Editing a minibinder against a Flavihumibacter dehydratase

The surface covered by this 66-residue minibinder belonged to 3-hydroxyacyl-ACP dehydratase from Flavihumibacter, and comprised a largely nonpolar helix, nearby loops and an adjoining strand. All structures and binding outcomes here came from computation, not measurement.

Target sequence, possibly one domain of the enzyme: MILTGDFFTMQTLDKGDGMVKAGLLWNAEHPIFKGHFPGQPVVPGVCMIQLIQETLEQALDKPVQLISSSQIKFLHVIDPHQFPATDLLIQYSVNAMGTYQVSSTLQLGNTTFLKMNAVFSA

Starting binder: QMTLLEILVEIVLAYILNGESPEEVYERLSPENKRKFDKIMEQFKDEDIPIEAFFGYGEPPFDFSN

The predicted pose of the binder on its target:
């Protein structure tokens, strides 16, 4: 894990029945936000993809790798001062070969920041 | 050892945090991670920096399969 516990913290994690729900608290004072962008902090899109992988790894208690994505939609920027906490919902199924079909939504209330459909392997 | 996604994150964060070029990131990677770096950069061969695709406002053009 390279972002969890540093760029954000996982305040809550609930899992079961092919579903993972995580409450995430952004570290608004992280040096990333000085560079991205000065005067207007924005969570980098690649960091949102990485945190989905790290959250899934923690929920499954094993390493996973992103293989492909059929859709990634970045629907709203995250300023960590405006949105200090966000909620991640992961829904997944797994086949006998250990391949995970994953649907993810990062949101707060009625605001959706990211929707992603992807395939992970373990 | 790093995943393909982790290599891409390293490239983006090295630029954001330190102004580090992709070549500078490459030089400090293990031989196996250099191969993964090459795979990522091949997917973006017509783009000098994949950062715009990852700041979140379009569909990504890439395949992370090993």

Initially, the binder's first helix lay across target Ile32, Val46 and Gln50, while its tail hydrogen-bonded to target Ile67. Each candidate was made by editing the incumbent, the best design so far.

Candidate 1. The edits were p.Leu4Phe, p.Gln43Met and p.Ala53Met, in the first, third and fourth helices. Of the old residues, only Ala53 even grazed the target, at Phe74. This binder was predicted to far outperform the start and became the incumbent. Phe4 met target Gln65, Met43 lay along target residues 66 to 68, and Met53 reached target Phe74. Extra buried surface probably helped, though no single edit could be credited.

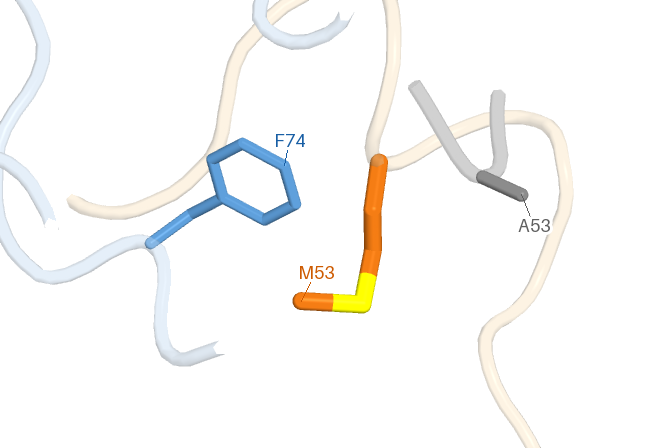
The p.Ala53Met edit beside target Phe74, with the old side chain gray, the new one orange and the target blue. These views use one predicted model apiece and draw its polar contacts as dashes; the description keeps to bonds found in a majority of the models.

Candidate 2. The edit p.Leu17Phe replaced a first-helix contact with target Pro31 and Ile32, while p.Phe64Tyr changed a tail residue then lacking a stable partner. With both considered, binding was expected to decrease sharply. Phe17 kept the same neighbours and Tyr64 found target Leu75, so the contacts left the loss unexplained.

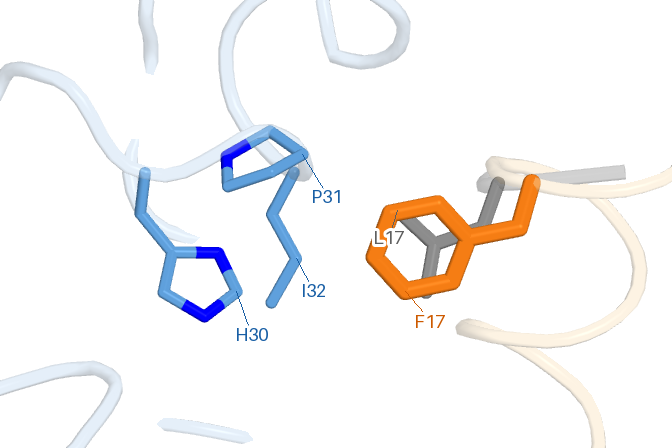
The p.Leu17Phe edit with target His30, Pro31 and Ile32.

Candidate 3. Here p.Leu13Phe enlarged a first-helix residue touching target Ile32, and p.Glu47Gln neutralized a loop residue beside target Ser69. Predicted affinity rose, and both edits were carried forward. In a shifted pose, Phe13 added target Leu3, Phe7 and Cys47, while Gln47 hydrogen-bonded to target Ser68. The ring plausibly filled a nonpolar pocket better, although either edit could have contributed.

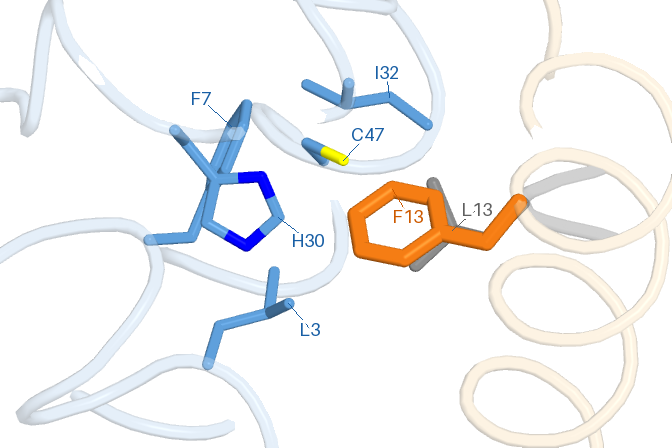
The p.Leu13Phe edit among target Leu3, Phe7, Ile32 and Cys47.

Candidate 4. This combined p.Met53Leu, p.Phe54Thr and p.Gly58Leu. Met53 and Phe54 had shared target Ile72, Phe54 also reaching Val46, Ile49 and Leu66, while Gly58 skimmed target His36 and Phe37. The target was predicted to find it an essentially unchanged partner, and the incumbent stayed. Leu53 and Thr54 disengaged as the binder moved, but binder Phe55 settled against target His36 and Phe37, perhaps compensating.

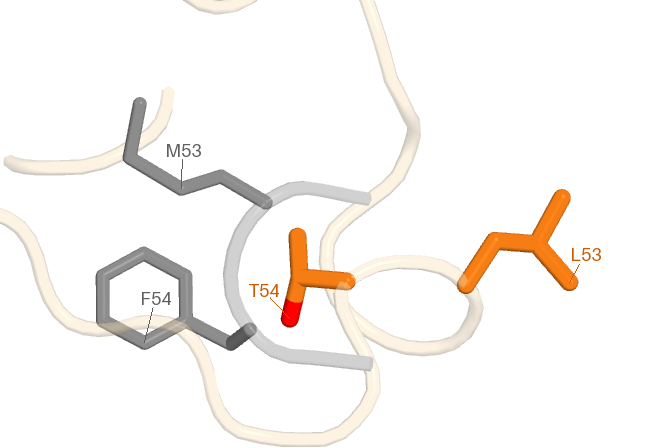
The p.Phe54Thr and p.Met53Leu edits, old binder overlaid on the new pose, with no target residue near enough to draw.

Candidate 5. The edits were p.Leu5Phe, p.Glu6Tyr and p.Gly56Tyr. Leu5 had nestled among target Ile49, Gln50, Gln53 and Leu66, Glu6 touched target Ile2, and Gly56 brushed target Gly45 and Phe74. The prediction was a much worse binder. It could not be placed reliably, so crowding by the added rings remained only a guess.

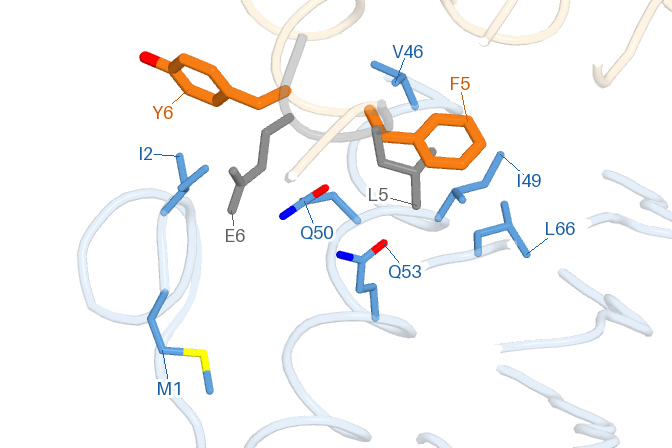
The p.Leu5Phe and p.Glu6Tyr edits near target Ile2, Ile49, Gln50 and Gln53.

Candidate 6. The edits p.Pro60Phe and p.Pro61Leu replaced two strand prolines, neither in lasting contact with the target. This binder outperformed the incumbent in predicted binding and succeeded it. Phe60 rested on target Ile72 and paired with its backbone, while Leu61 only skimmed target Ser69 and Ser70. The binder repositioned, bringing Met53 into backbone bonding with target Gly45. Proline lacks an amide hydrogen, so its removal probably eased strand pairing.

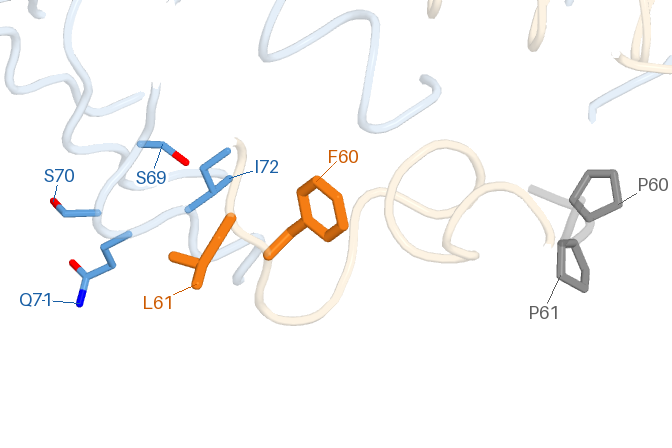
The p.Pro60Phe and p.Pro61Leu edits along target Ser69 to Ile72, old binder overlaid on the new pose.

Candidate 7. This carried p.Ile16Leu, p.Phe60Tyr and p.Phe64Trp. Ile16 had covered target Ile32, Gly35 and His36, while Phe60 and Phe64 paired with target Ile72 and Ile67. Once these were considered, expected binding dropped steeply. Leu16 lost target Gly35, Tyr60 moved to target Phe37, and Trp64 came free. Losing the pairing at both positions was a likely cause.

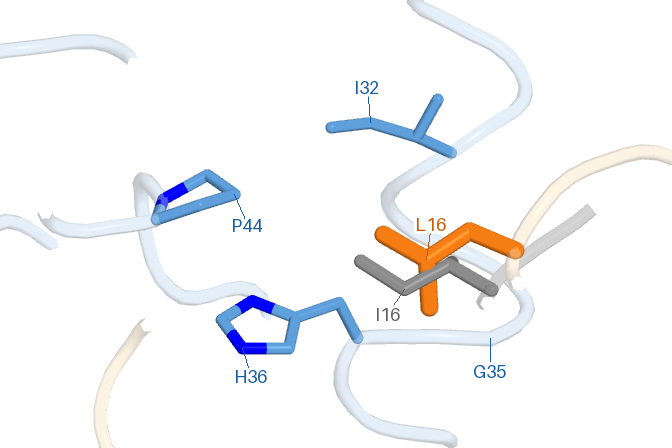
The p.Ile16Leu edit with target Ile32, Gly35 and His36.

Candidate 8. The edit p.Phe4Ala removed a ring lying against target Gln65, and p.Phe60Pro replaced the partner of target Ile72. For this variant, modelled affinity fell. Ala4 hardly reached the target, Pro60 detached, and binder Met53 lost target Val46 as the pose changed. Interrupted strand pairing probably contributed.

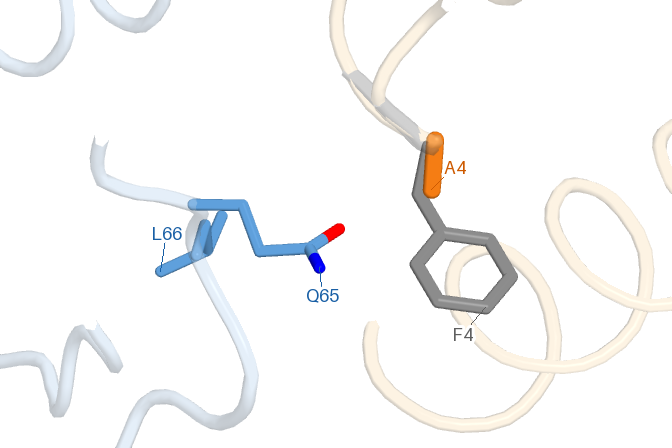
The p.Phe4Ala edit near target Gln65 and Leu66.

Candidate 9. The edits were p.Leu17Glu, p.Tyr57His and p.Phe60Pro, whose old residues touched target Pro31 and Ile32, Leu75 and Val77, and Ile72, respectively. With these engineered in, the target was predicted to find a far looser partner. Glu17 kept only target Ile32, His57 moved to target Phe37, and Pro60 disengaged. A charge beside nonpolar residues may have compounded the lost pairing.

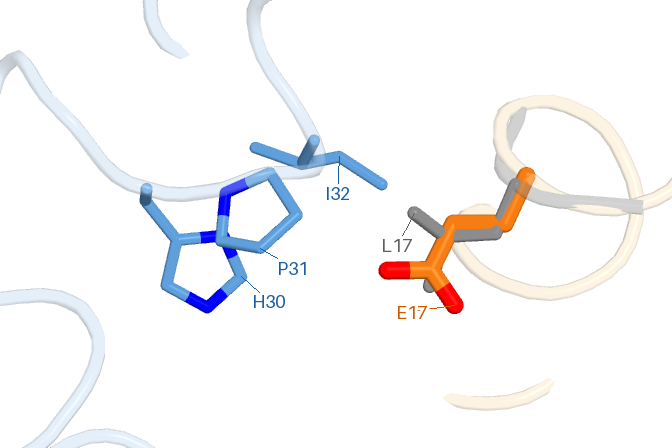
The p.Leu17Glu edit with target His30, Pro31 and Ile32.

Candidate 10. The edits p.Leu8Lys and p.Leu17Gln altered first-helix leucines, one on target Val46 and the other on target Pro31 and Ile32. The computed verdict was a far worse binder. Lys8 stayed against target Val46, while Gln17 lost target Pro31. Stripping water from polar groups at these nonpolar sites was probably costly.

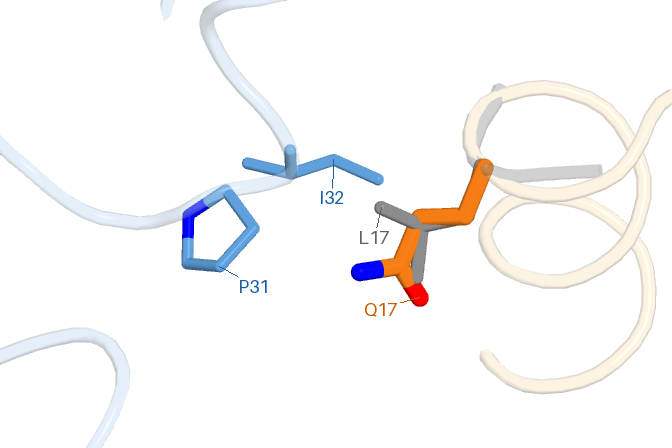
The p.Leu17Gln edit beside target Pro31 and Ile32.

Candidate 11. Here p.Phe4Ala accompanied p.Phe55Trp, changing the rings that touched target Gln65 and Phe37, respectively. This binder was predicted to underperform the incumbent. In the altered pose, Ala4 made only glancing contact and Trp55 found no stable partner. Either loss could have been responsible.

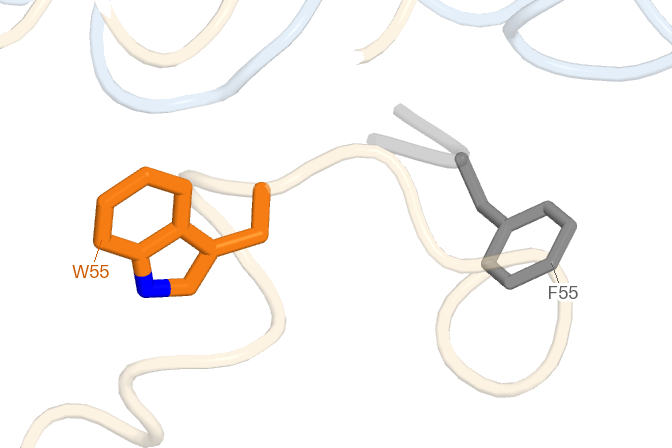
The p.Phe55Trp edit, old binder overlaid on the new pose, with no target residue within drawing range.

Candidate 12. The edits p.Glu52Leu and p.Phe60Leu replaced contacts with target Phe74 and Ile72, respectively. With this pair, binding was expected to decrease. Leu60 preserved the backbone pairing and added target Phe74, but Leu52 only brushed that ring and binder Met53 left it. Those losses may have outweighed a new salt bridge from binder Glu59 to target Lys73.

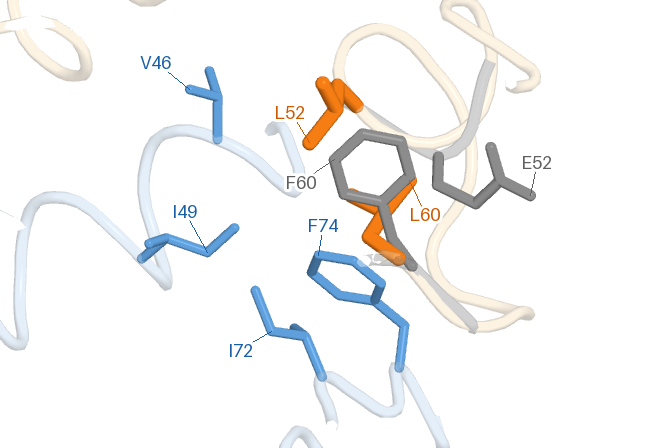
The p.Phe60Leu and p.Glu52Leu edits near target Ile72 and Phe74.

Candidate 13. The edit p.Val12Leu lengthened a first-helix residue on target Val46, and p.Leu61Val shortened one grazing target Ser69 and Ser70. Predicted affinity fell. Leu12 switched to target Pro44, Val61 leaned on target Ser70, and binder Met53 lost target Ile49 and Phe74. Position 12 may have had little spare room.

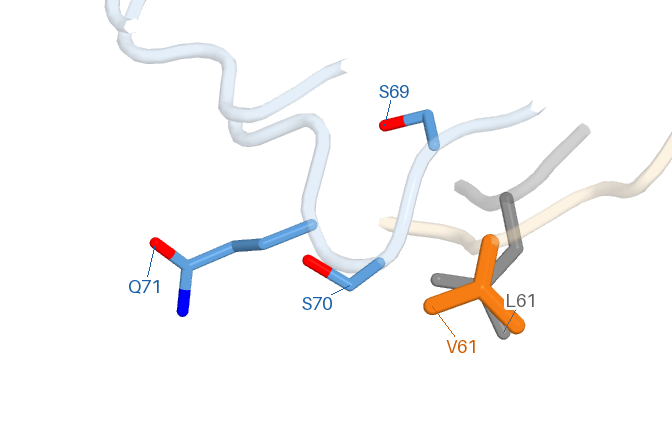
The p.Leu61Val edit beside target Ser69, Ser70 and Gln71.

Candidate 14. This paired p.Leu17Glu with p.Phe60Pro, again changing contacts with target Pro31, Ile32 and Ile72. The target was expected to find it a much looser partner. Glu17 lost target Pro31, Pro60 came away, and the binder shifted. Tyr57 was retained this time, so its replacement had not been necessary for the large drop in candidate 9.

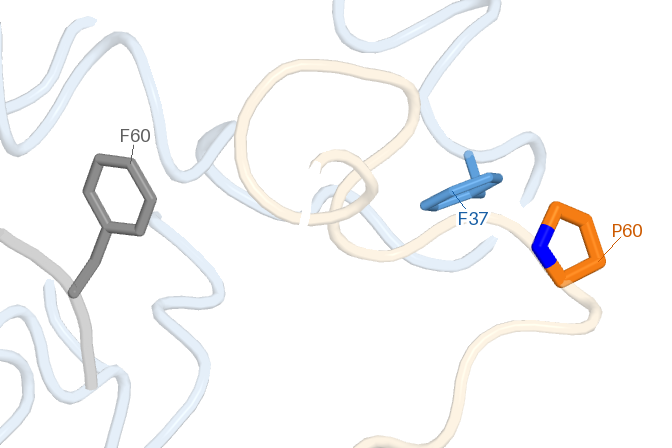
The p.Phe60Pro edit with target Phe37, old binder overlaid on the new pose.

Candidate 15. The edits were p.Glu52Arg, p.Met53Gln and p.Phe64Val. Glu52 and Met53 had shared target Phe74, Met53 also holding Gly45, Val46 and Ile49, while Phe64 covered target Leu66 and Ile67. The prediction indicated a worse binder. Arg52 and Val64 detached, and Gln53 slid to target Ile72. Reduced nonpolar coverage was a plausible cause.

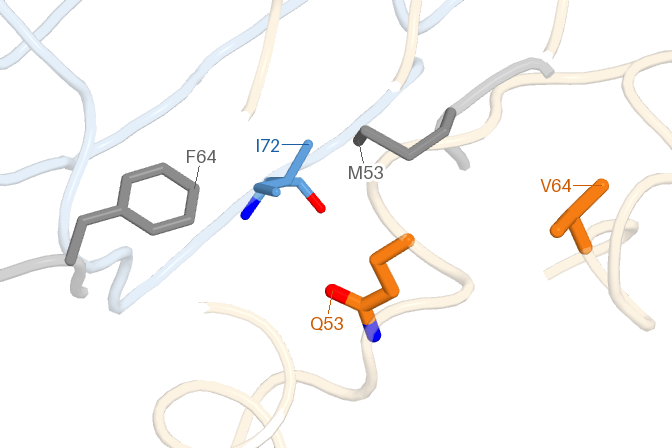
The p.Met53Gln and p.Phe64Val edits with target Ile72, old binder overlaid on the new pose.

Candidate 16. The edit p.Ile16Val trimmed the residue on target Ile32, Gly35 and His36, while p.Gly56Pro replaced a loop glycine loosely surrounded by the target. This binder roughly matched the incumbent in predicted binding and was not adopted. Val16 kept its partners, and Pro56 fitted against target Val42, Gly45, Met48, Phe74 and Val77. Binder Met53 lost target Ile49 and Phe74, possibly cancelling that gain.

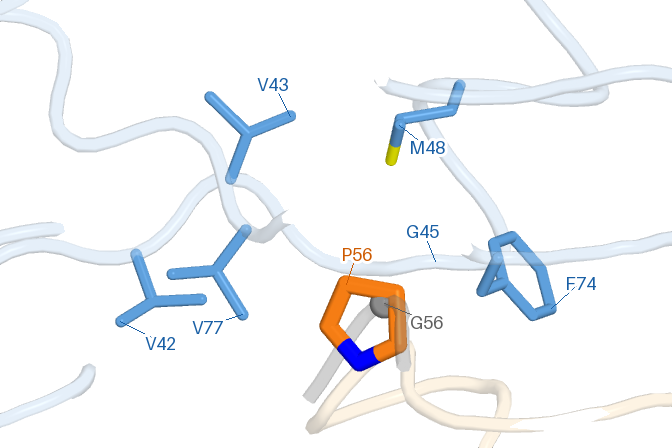
The p.Gly56Pro edit among target Val42, Gly45, Met48, Phe74 and Val77.

Candidate 17. The edit p.Leu5Gln changed the residue amid target Ile49, Gln50, Gln53 and Leu66, and p.Asp63Lys changed a tail residue skimming target Ile67 and Ser68. Once both were included, expected binding decreased. Lys63 lay against target Ser68. Gln5 hydrogen-bonded to the backbone of target Val46 but lost target Gln53 and Leu66, probably a poor exchange for leucine's fit.

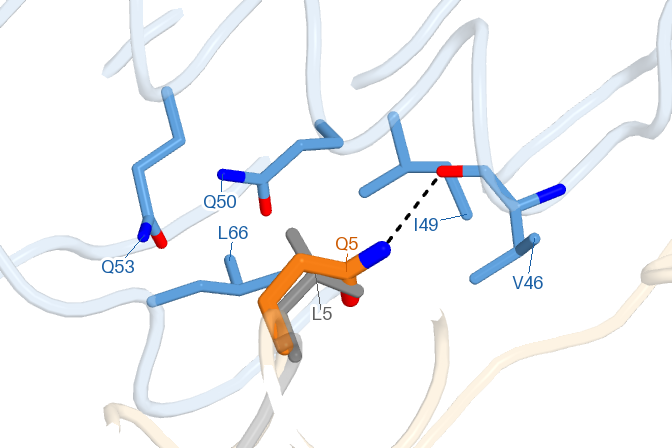
The p.Leu5Gln edit with target Val46, Ile49, Gln50, Gln53 and Leu66.

Candidate 18. The edits p.Val12Ile and p.Asp63Gln altered residues resting on target Val46 and grazing target Ile67 and Ser68, respectively. Computed affinity fell. Ile12 kept its partner and Gln63 touched target Ser68. As in candidate 17, binder Phe62 lost target Ile49 and its hydrogen bond to target Ser69, hinting that replacing Asp63 disturbed the strand.

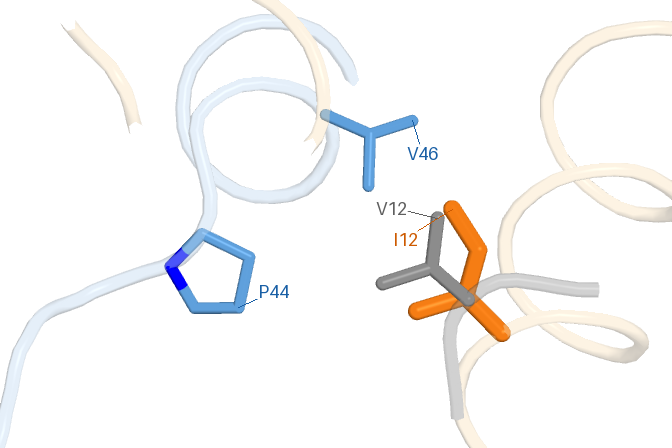
The p.Val12Ile edit beside target Pro44 and Val46.

Candidate 19. This combined p.Phe4Tyr, p.Val9Gln and p.Ile16Ala. Phe4 had touched target Gln65, Val9 target Ile2, Val46 and Gln50, and Ile16 target Ile32, Gly35 and His36. The target was predicted to find it a far looser partner. Tyr4 disengaged, Gln9 traded target Ile2 and Gln50 for Met1, and Ala16 lost target His36. The first helix had probably loosened at several points.

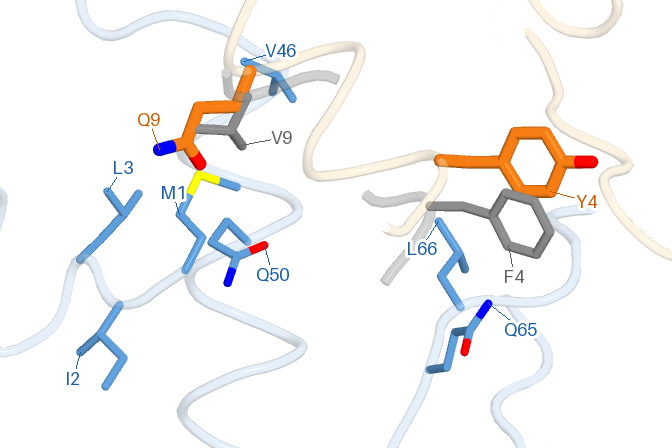
The p.Val9Gln and p.Phe4Tyr edits near target Ile2, Val46, Gln50 and Gln65.

The best design overall was candidate 6, carrying p.Leu4Phe, p.Leu13Phe, p.Gln43Met, p.Glu47Gln, p.Ala53Met, p.Pro60Phe and p.Pro61Leu. It was predicted to bind far better than the start, with a confidently modelled interface.

Final binder: QMTFLEILVEIVFAYILNGESPEEVYERLSPENKRKFDKIMEMFKDQDIPIEMFFGYGEFLFDFSN

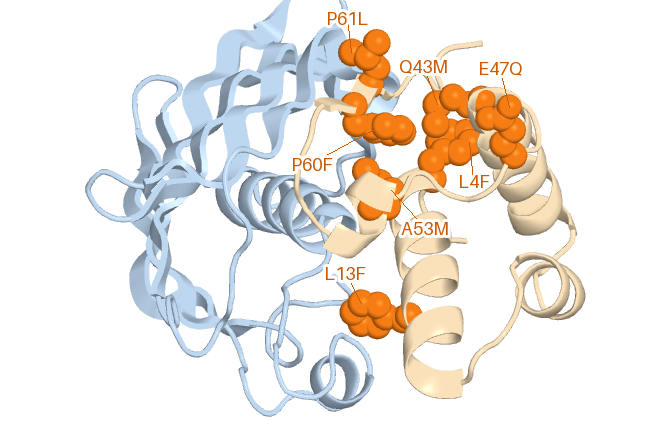
The final complex, target pale blue and binder pale orange, with side chains that differ from the start as orange spheres.

Because edits always came in groups, preferences at single positions remained inferences. The predictions favored a closely fitted, nonpolar first helix: binder Leu5, Leu8, Val9 and Val12 over the target's helix, Phe13 among target Leu3, Phe7, Ile32 and Cys47, and Ile16 (or valine) and Leu17 around target Ile32. They also favored binder Phe4 against target Gln65, and Met53 spanning target Val46, Ile49 and Phe74. Along the target's strand, they favored backbone pairing by binder Phe60, Phe62 and Phe64, with the rings covering target Leu66 and Ile72. The changes to avoid, on these predictions, were polar side chains at binder positions 5, 8, 9 and 17, extra bulk at 5, 12 and 17, proline at 60, and replacement of Asp63 or Phe64.